**Substitutions in an antibody Fv directed at a YciI family protein**

The target is a YciI family protein from a Chloroflexota bacterium, with the sequence: MKYILQMIVDESAWQNLTPEQMQPMIDEMERFNDQLRNGGAWVSGEGLDFSSNAKTVRVTDGERTVTDGPYGSAQEQLGGLWIIEAESIDDAVRWAKQVPMTNGSIEVRGLVPEE

The starting template is an Fv whose heavy chain (HC) and light chain (LC) are each numbered sequentially: VH: QVQLQESGPGLVKPSETLSLTCTVSGGSIRSSYYYWGWIRQPPGKGLEWIGSIHKSGSTYYNPSLKSRVTISVDTSKNQFSLKMNSMTAADTAVYYCARFLIWLVSDRKHPHSLLTRYWGQGTLVTVSS VL: QSALTQPPSVSGAPGQRVAISCTGSSALIGEDNYVHWYQQLPRTAPKLLIYGNNKRLSGVPDRFSGSQSGTSASLVITGLQPEDEADYFCQSYDSDTDAIVFGTGTKVTVL

Predicted starting complex, target first:
Amino acid sequence: MKYILQMIVDESAWQNLTPEQMQPMIDEMERFNDQLRNGGAWVSGEGLDFSSNAKTVRVTDGERTVTDGPYGSAQEQLGGLWIIEAESIDDAVRWAKQVPMTNGSIEVRGLVPEE
Amino acid sequence: QVQLQESGPGLVKPSETLSLTCTVSGGSIRSSYYYWGWIRQPPGKGLEWIGSIHKSGSTYYNPSLKSRVTISVDTSKNQFSLKMNSMTAADTAVYYCARFLIWLVSDRKHPHSLLTRYWGQGTLVTVSS
Amino acid sequence: QSALTQPPSVSGAPGQRVAISCTGSSALIGEDNYVHWYQQLPRTAPKLLIYGNNKRLSGVPDRFSGSQSGTSASLVITGLQPEDEADYFCQSYDSDTDAIVFGTGTKVTVL
Repeated sequence: MKYILQMIVDESAWQNLTPEQMQPMIDEMERFNDQLRNGGAWVSGEGLDFSSNAKTVRVTDGERTVTDGPYGSAQEQLGGLWIIEAESIDDAVRWAKQVPMTNGSIEVRGLVPEE
Repeated sequence: QVQLQESGPGLVKPSETLSLTCTVSGGSIRSSYYYWGWIRQPPGKGLEWIGSIHKSGSTYYNPSLKSRVTISVDTSKNQFSLKMNSMTAADTAVYYCARFLIWLVSDRKHPHSLLTRYWGQGTLVTVSS
Repeated sequence: QSALTQPPSVSGAPGQRVAISCTGSSALIGEDNYVHWYQQLPRTAPKLLIYGNNKRLSGVPDRFSGSQSGTSASLVITGLQPEDEADYFCQSYDSDTDAIVFGTGTKVTVL
């Protein structure tokens, strides 16, 4: 069964990082990604650009508009995601607990099953 | 510590294809936050970016070289490679591989940039008959 | 395609100030991008010195400083030392084309 792990963070933790400070954070993420691969759980994973660089397409009564920035004004934003293979949501949560982060959330949700 | 090392021939005949490989040690080639790139420097001249590859397989090339350059990645060997066709004497240069960091910034006027702290030592490629 | 232009050379005596300009189009230098600076000692690979227009990498002496205004960036070396004799390159990134652009390079000579 497939699950999404959504890393939801206050982007300020990344906003003022030096290249030298980014290095250990990237290294920790790659170690976690390797743990997923070695455990047979890896499907895909990506880090996202800052939400301030997003564009949002809104559809209201069939009319499309494009605005700069994220969908909402929340302090925390989606910073990255994984698709994993796990036996159950509890197994997926065990993986989510291993994501290297100090503050934020990992939202775990099952994908709609394929036939 | 991440280290990059170029390998390949130091001499190429005119019209032949240059093939270089960069071996990455002390780090993974599979990060979303890096582009893996090639830069060259003709003797006594400046730096010219050749192209870059992301773990996704997406490639980006200097428009002036794009028609004869291919960059590829071999994740099983933790390597990436450069092929450059139709070499001429003007292509004589030191060739560097480099790891470009996608430096993320929060200022809305400066969304992100690319920079490199990690270069190979460089390999001289001479195009001569 | 896009170019970052630097003076070919600058010189100064030990202890003096030298400045290196880097000029380009608004696509390369302006509010939407950053300029980085590299030092290249003879027969070595370049090394990152200044990033994000004006920030020093760890271990870089504070006699090196960077700035940006309009479509121009500058690297300044105060208290010039013999070991500062090197080539210096600015570099920018055009996010519209994903192109990495290096400046033409400046040789700093210590007299």

All structures and effects described here are computed by a structural model; they are likely, but none has been verified by measurement.

1. The first mutant carries three HC substitutions: Tyr33 to Arg in CDR-H1, and Trp103 to Ala and Ser106 to Pro in CDR-H3. In the template, Tyr33 packs against target Trp14 and Ile26. Trp103 lies on target Pro19 and hydrogen-bonds to the backbone of Leu17, while Ser106 rests on target Gln15. The mutant is predicted to bind worse than the template, which is retained. The model does not place the new side chains dependably, so no replacement contacts can be described. The loss of the large Trp103 ring from Pro19 may contribute, but the three effects cannot be separated.

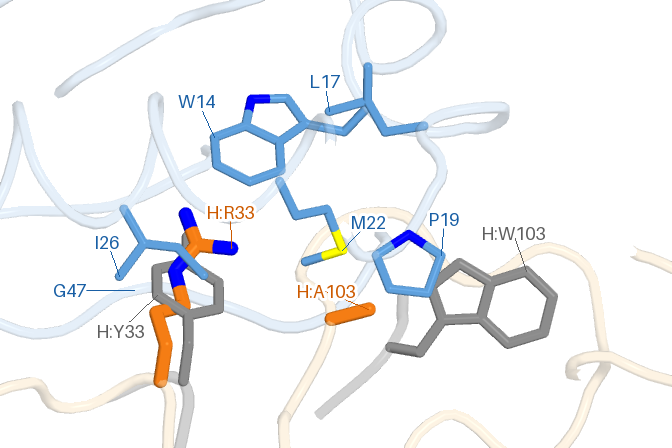
HC Tyr33 to Arg and Trp103 to Ala near target Trp14, Pro19 and Ile26, with the old side chains in gray, the new ones in orange and the target residues in blue. The close-ups each come from a single predicted structure, whose polar contacts are dashed; only those that persist from model to model count as bonds in the text.

2. The second mutant combines HC Lys55 to Tyr, in CDR-H2, with LC Tyr51 to Asn, at a framework position. Lys55 forms a salt bridge with target Glu46 and hydrogen-bonds to the backbone of Gly45. LC Tyr51 packs on target Thr18 and Pro19. Predicted binding is much weaker, and the template does not change. The modelled position of either new residue is too uncertain to interpret. A likely factor is that Tyr55 has no positive charge with which to answer Glu46, although the smaller, polar Asn51 may also cost contact with Pro19.

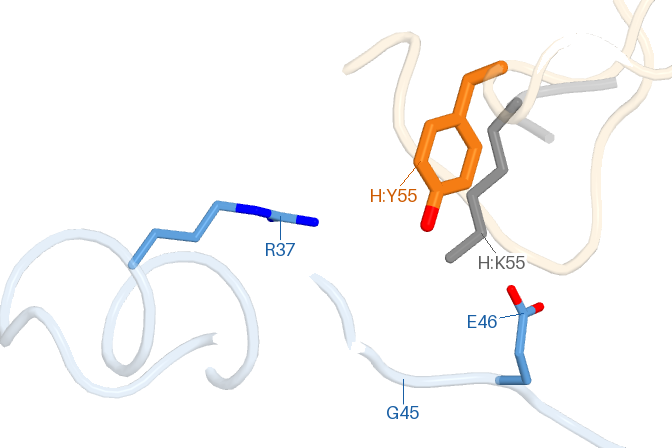
HC Lys55 to Tyr beside target Arg37, Gly45 and Glu46.

3. Three HC substitutions are made in the next mutant: Tyr33 to Leu, Lys55 to Arg and Leu101 to Trp. Tyr33 and Lys55 have the contacts already described, and Leu101, in CDR-H3, packs on target Pro19 and Met22. The modelled interface deteriorates severely, so the template stands. No reliable arrangement emerges for the new side chains. Arg55 keeps the positive charge, so charge at that position does not account for the result. The extra bulk of Trp101 might be hard to fit, but this remains a guess.

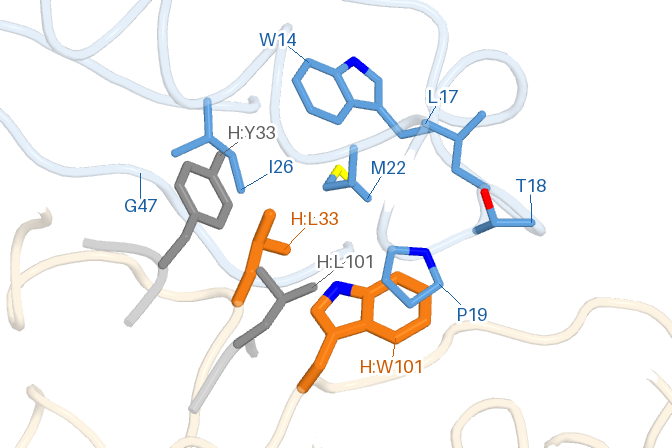
HC Tyr33 to Leu and Leu101 to Trp near target Trp14, Pro19, Met22 and Ile26.

4. This mutant joins HC Ser28 to Tyr and Tyr33 to Arg, both in CDR-H1, with Leu101 to Phe in CDR-H3. Ser28 only grazes target Glu30; Tyr33 packs on Trp14 and Ile26, and Leu101 on Pro19 and Met22. Together the substitutions are expected to hurt binding, and the template is kept. The new contacts cannot be read with confidence. Phe101 is still nonpolar, so loss of hydrophobic character at that position is not the explanation, and the old contacts do not show which change is responsible.

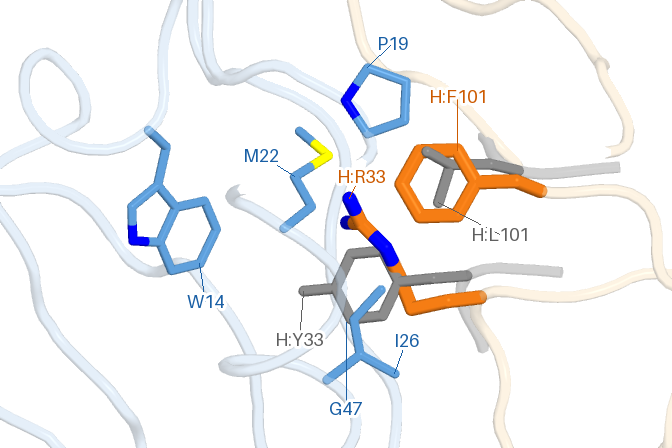
HC Tyr33 to Arg and Leu101 to Phe near target Trp14, Pro19, Met22 and Ile26.

5. Here HC Leu101 becomes Thr and LC Tyr51 becomes Met. Both original residues pack on target Pro19; Leu101 also reaches Met22, and Tyr51 also reaches Thr18. The pair is predicted to weaken binding, leaving the template as it was. Neither replacement settles into a trustworthy position in the model. Thr101 is smaller and more polar than Leu, which probably suits Pro19 and Met22 less well, but the contribution of Met51 is not isolated.

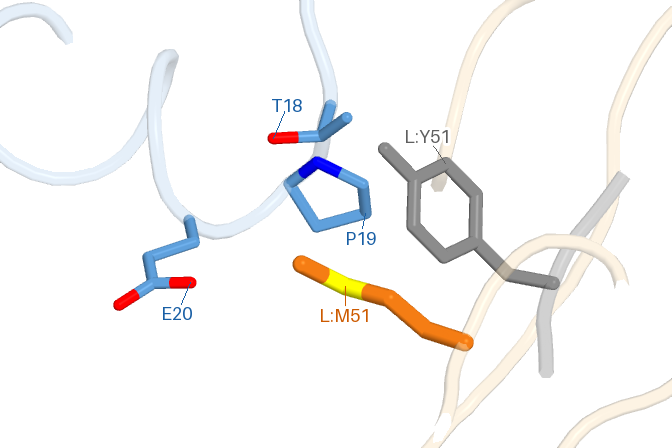
LC Tyr51 to Met beside target Thr18, Pro19 and Glu20.

6. The next HC mutant contains Arg30 to Thr and Tyr33 to Trp in CDR-H1, and Leu104 to Phe in CDR-H3. Arg30 sits near target Arg37, a pairing of like charges; Tyr33 packs on Trp14 and Ile26, and Leu104 packs on Phe50. Predicted binding is far weaker, and the substitutions are not carried forward. The new contacts are unresolved. Removing a charge that faces Arg37 might have been expected to help, and both Trp33 and Phe104 remain hydrophobic, so the known contacts do not explain the size of the loss.

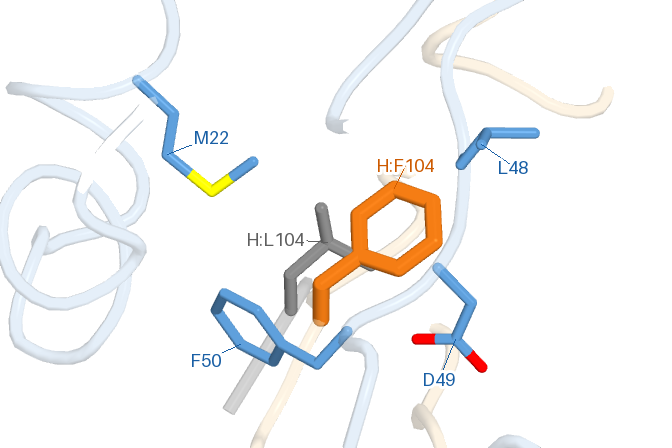
HC Leu104 to Phe near target Met22, Leu48, Asp49 and Phe50.

7. Arg30 is changed again, this time to Asp, together with HC His112 to Trp in CDR-H3. Arg30 is still close to the like-charged target Arg37, and His112 makes only slight contact with target Asp49. The mutant is predicted to bind worse, so Arg30 and His112 remain in the template. The model offers no firm view of either new side chain. An acidic residue should suit Arg37 on charge alone, so the contacts give no ready reason for the outcome.

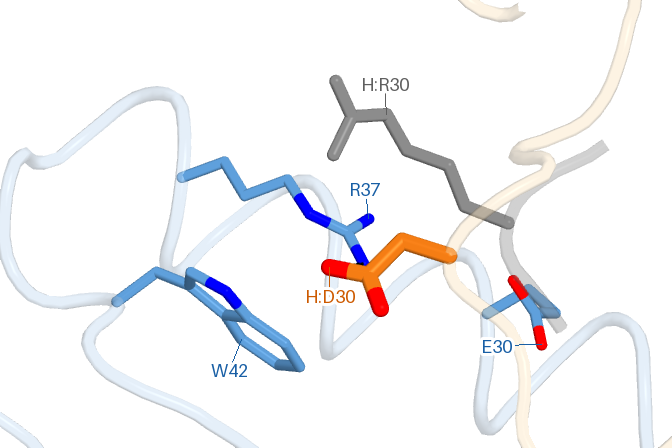
HC Arg30 to Asp near target Glu30, Arg37 and Trp42.

8. This mutant has HC Ser28 to Thr, HC Ile102 to Val and LC Tyr51 to Glu. Ser28 and Ile102 touch target Glu30 and Met22 only lightly, whereas LC Tyr51 packs on Thr18 and Pro19. The combination is expected to hurt binding badly, and the template persists. Its new contacts cannot be assigned. The first two substitutions are small, so the more drastic change is probably Glu51, which places a charge where an aromatic ring met Pro19; even so, its effect is not isolated.

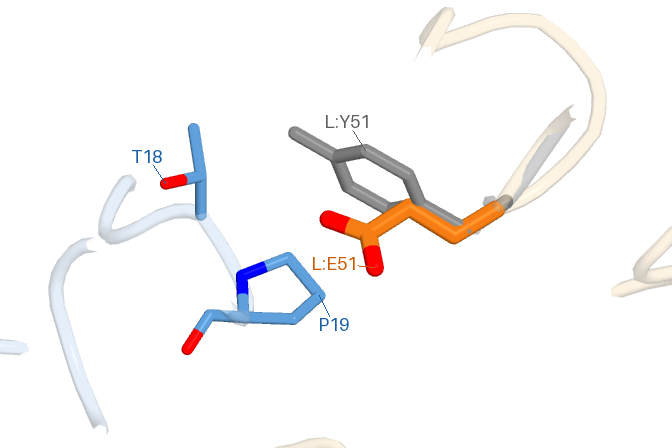
LC Tyr51 to Glu beside target Thr18 and Pro19.

9. Three HC substitutions follow: Tyr33 to Arg, Asp107 to Asn and Lys109 to Gly. Tyr33 packs on target Trp14 and Ile26, while Asp107 and Lys109, both in CDR-H3, have no steady target contact. The mutant is predicted to bind better and becomes the template. The pose shifts: Arg33 keeps Ile26 but not Trp14, and Asn107 and Gly109 lightly touch Asn53. HC Tyr34 now hydrogen-bonds to Asp27 and to the backbone of Gln23, rather than to the Gln23 side chain, and HC Arg99 gains a salt bridge with Asp27. Contacts from Leu104 to Phe50 and from Ser106 to Gln15 disappear. The new charge pairing at Asp27 plausibly helps, though no single substitution can be credited.

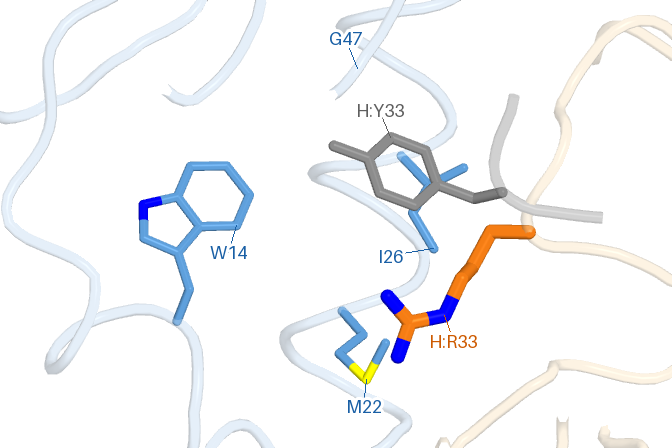
HC Tyr33 to Arg near target Trp14, Met22 and Ile26.

10. From this new template, HC Gly109 returns to Lys and HC Arg117, also in CDR-H3, becomes Ile. Gly109 brushes target Asp49 and Asn53; Arg117 packs on Glu20. The modelled interface improves, and both substitutions enter the template. Lys109 has no steady contact, while Ile117 packs on Pro19 as well as Glu20. Leu104 regains Phe50, Ser106 regains Gln15, and the backbone of Val105 hydrogen-bonds to Asn53. A nonpolar side chain at position 117 probably suits Pro19, but the Lys109 change accompanies it.

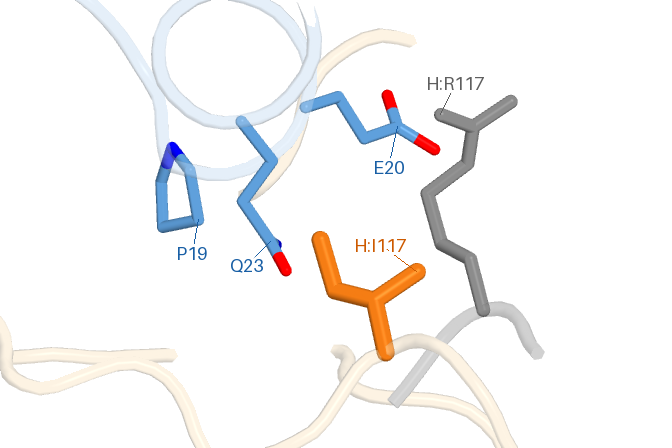
HC Arg117 to Ile near target Pro19, Glu20 and Gln23.

11. HC Ser28 to Leu is paired with LC Leu57 to Ile in CDR-L2. Ser28 lightly touches target Glu30 and Asp34, and LC Leu57 packs on Pro19 and Glu20. The pair is predicted to weaken binding greatly; the template is unaltered. The modelled contacts of the new residues are not dependable. Leu28 is a poor chemical match for two acidic residues, which may matter, whereas Ile57 is a modest change in shape.

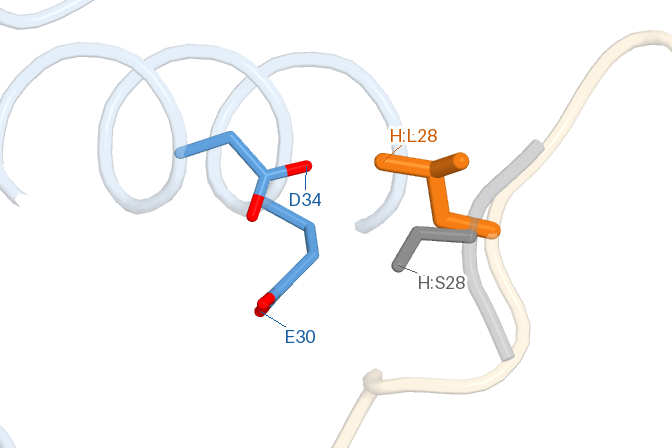
HC Ser28 to Leu near target Glu30 and Asp34.

12. Three neighboring or nearby CDR-H3 residues change: HC Val105 to Ile, Ser106 to Pro and Ile117 to Met. The backbone of Val105 hydrogen-bonds to target Asn53. Ser106 hydrogen-bonds to Gln15 and Ser52 and packs on Gln15 and Phe50, and Ile117 packs on Pro19 and Glu20. Stronger binding is predicted, and this mutant becomes the template. The backbone bond at 105 and the packing at 106 and 117 persist, but the hydrogen bonds of Ser106 are gone. The listed contacts therefore do not explain the gain, which belongs to the three substitutions together.

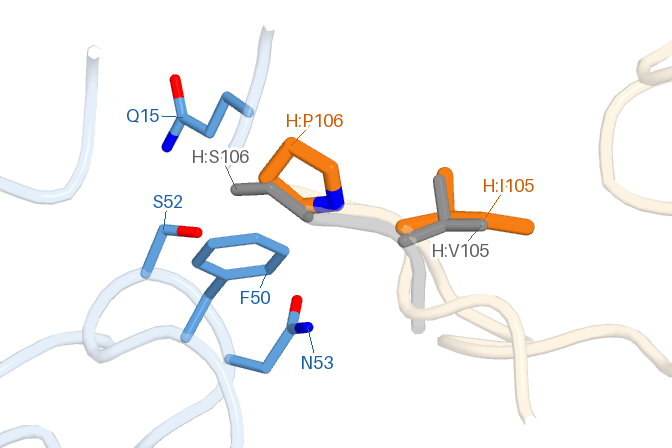
HC Val105 to Ile and Ser106 to Pro near target Gln15, Phe50, Ser52 and Asn53.

13. The next HC mutant has Ser28 to Asn, Arg99 to Asn and Asn107 to Met. Ser28 packs on target Glu30. Arg99, in CDR-H3, hydrogen-bonds to Gln23 and forms a salt bridge with Asp27, while the backbone of Asn107 hydrogen-bonds to Ser52 and Asn53. Predicted binding is much weaker, and the template holds. Asn28 gains a hydrogen bond to Asp34, but Asn99 has no steady contact. Met107 packs on Ser52 and keeps only the backbone bond to Asn53. Tyr34 also loses its hydrogen bonds to Asp27 and the Gln23 backbone. Neutral Asn99 cannot replace the salt bridge, a likely part of the loss.

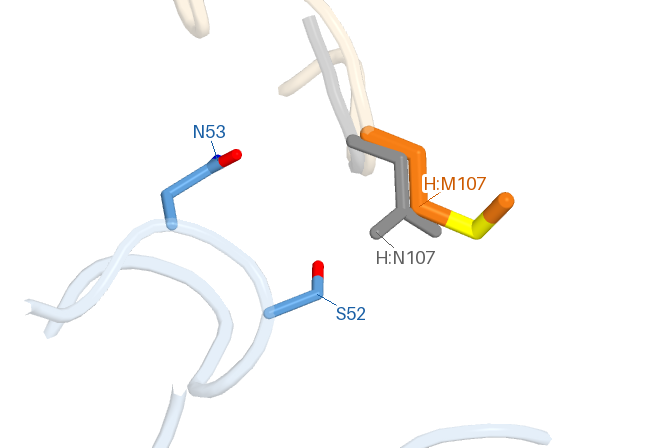
HC Asn107 to Met near target Ser52 and Asn53.

14. HC Ser28 to Arg and Ser31 to Phe, in CDR-H1, are combined with Arg99 to Ser. Both serines pack on target Glu30, and Arg99 engages Gln23 and Asp27 as before. The mutant is expected to bind far worse than the template, which is retained. No new contact can be stated with confidence. Arg28 might be thought to suit Glu30, but Ser99, like Asn99, lacks the positive charge that pairs with Asp27, and this may outweigh any benefit.

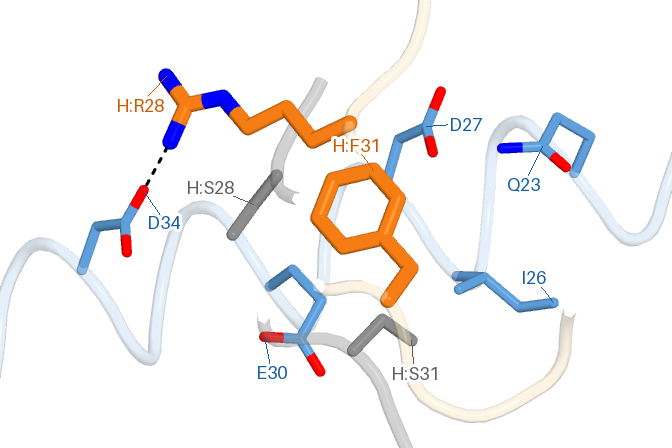
HC Ser28 to Arg and Ser31 to Phe near target Gln23, Ile26, Asp27, Glu30 and Asp34.

15. HC Tyr34 to Leu is joined by two LC substitutions, Tyr51 to Phe and Leu57 to Tyr. Tyr34 packs on target Gln23, Ile26 and Asp27 and hydrogen-bonds to Asp27 and the Gln23 backbone. LC Tyr51 packs on Thr18 and Pro19, and LC Leu57 on Glu20. The modelled interface deteriorates sharply, and the template is unchanged. Phe51 and Tyr57 keep the packing of their predecessors, but Leu34 retains only Ile26, and HC Met117 loses Glu20. Leu cannot form the side-chain hydrogen bonds of Tyr34, which is the clearest likely cause, though not an isolated one.

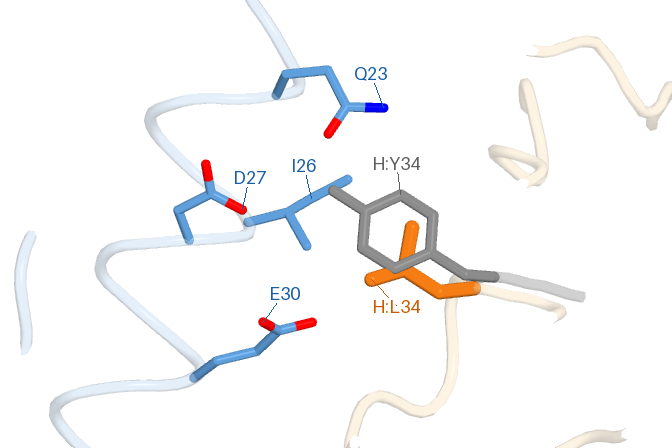
HC Tyr34 to Leu near target Gln23, Ile26, Asp27 and Glu30.

The best design overall is the mutant of paragraph 12, predicted to bind far better than the starting Fv. It differs from the start by HC Tyr33 to Arg, Val105 to Ile, Ser106 to Pro, Asp107 to Asn and Arg117 to Met: VH: QVQLQESGPGLVKPSETLSLTCTVSGGSIRSSRYYWGWIRQPPGKGLEWIGSIHKSGSTYYNPSLKSRVTISVDTSKNQFSLKMNSMTAADTAVYYCARFLIWLIPNRKHPHSLLTMYWGQGTLVTVSS VL: QSALTQPPSVSGAPGQRVAISCTGSSALIGEDNYVHWYQQLPRTAPKLLIYGNNKRLSGVPDRFSGSQSGTSASLVITGLQPEDEADYFCQSYDSDTDAIVFGTGTKVTVL

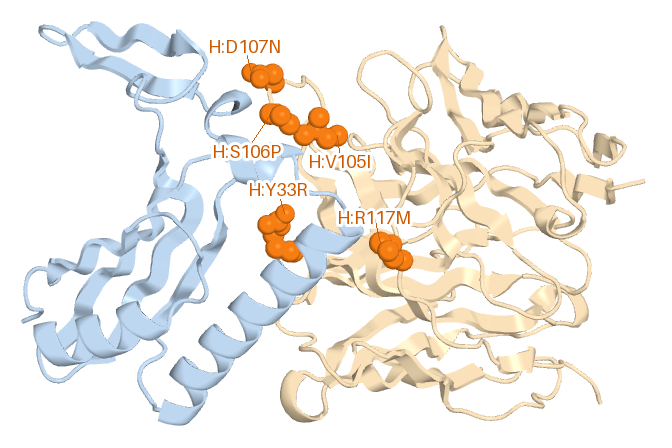
The whole final complex, with the target in pale blue, the binder in pale orange and the side chains that differ from the start as orange spheres.

**What this target wants from a binder**

The predictions favor a positively charged residue at HC 99, facing target Asp27 and Gln23, and a tyrosine at HC 34, which both packs and hydrogen-bonds there. Neutral replacements at 99 and Leu at 34 appear only in much weaker mutants, always with other changes.

Around target Pro19, the favored surface is largely nonpolar: Leu at HC 101, Ile or Met at HC 117 and Tyr at LC 51. Trp, Phe and Thr at 101, and Asn, Met, Glu and Phe at LC 51, all occur in losing combinations, so keeping the original residues is the safer choice. At target Phe50, Leu104 and Pro106 supply packing, and the backbone of HC 105 to 108 meets Ser52 and Asn53. Pro106 appears in both a weaker and a stronger mutant, so its value seems to depend on its companions.

Near target Glu30 and Asp34, small Ser28 is favored over every replacement tried, though none was tested alone. Arg30 is also best kept: in the final model it forms a salt bridge with Asp34 despite lying near Arg37. Arg33 is favored only in the later setting, since it also appears in two weaker mutants. Lys55 is prudent to retain, although its salt bridge with Glu46 is absent from the final model. What to avoid, above all, is giving up the charge at HC 99 or the hydroxyl at HC 34, or placing charge against Pro19.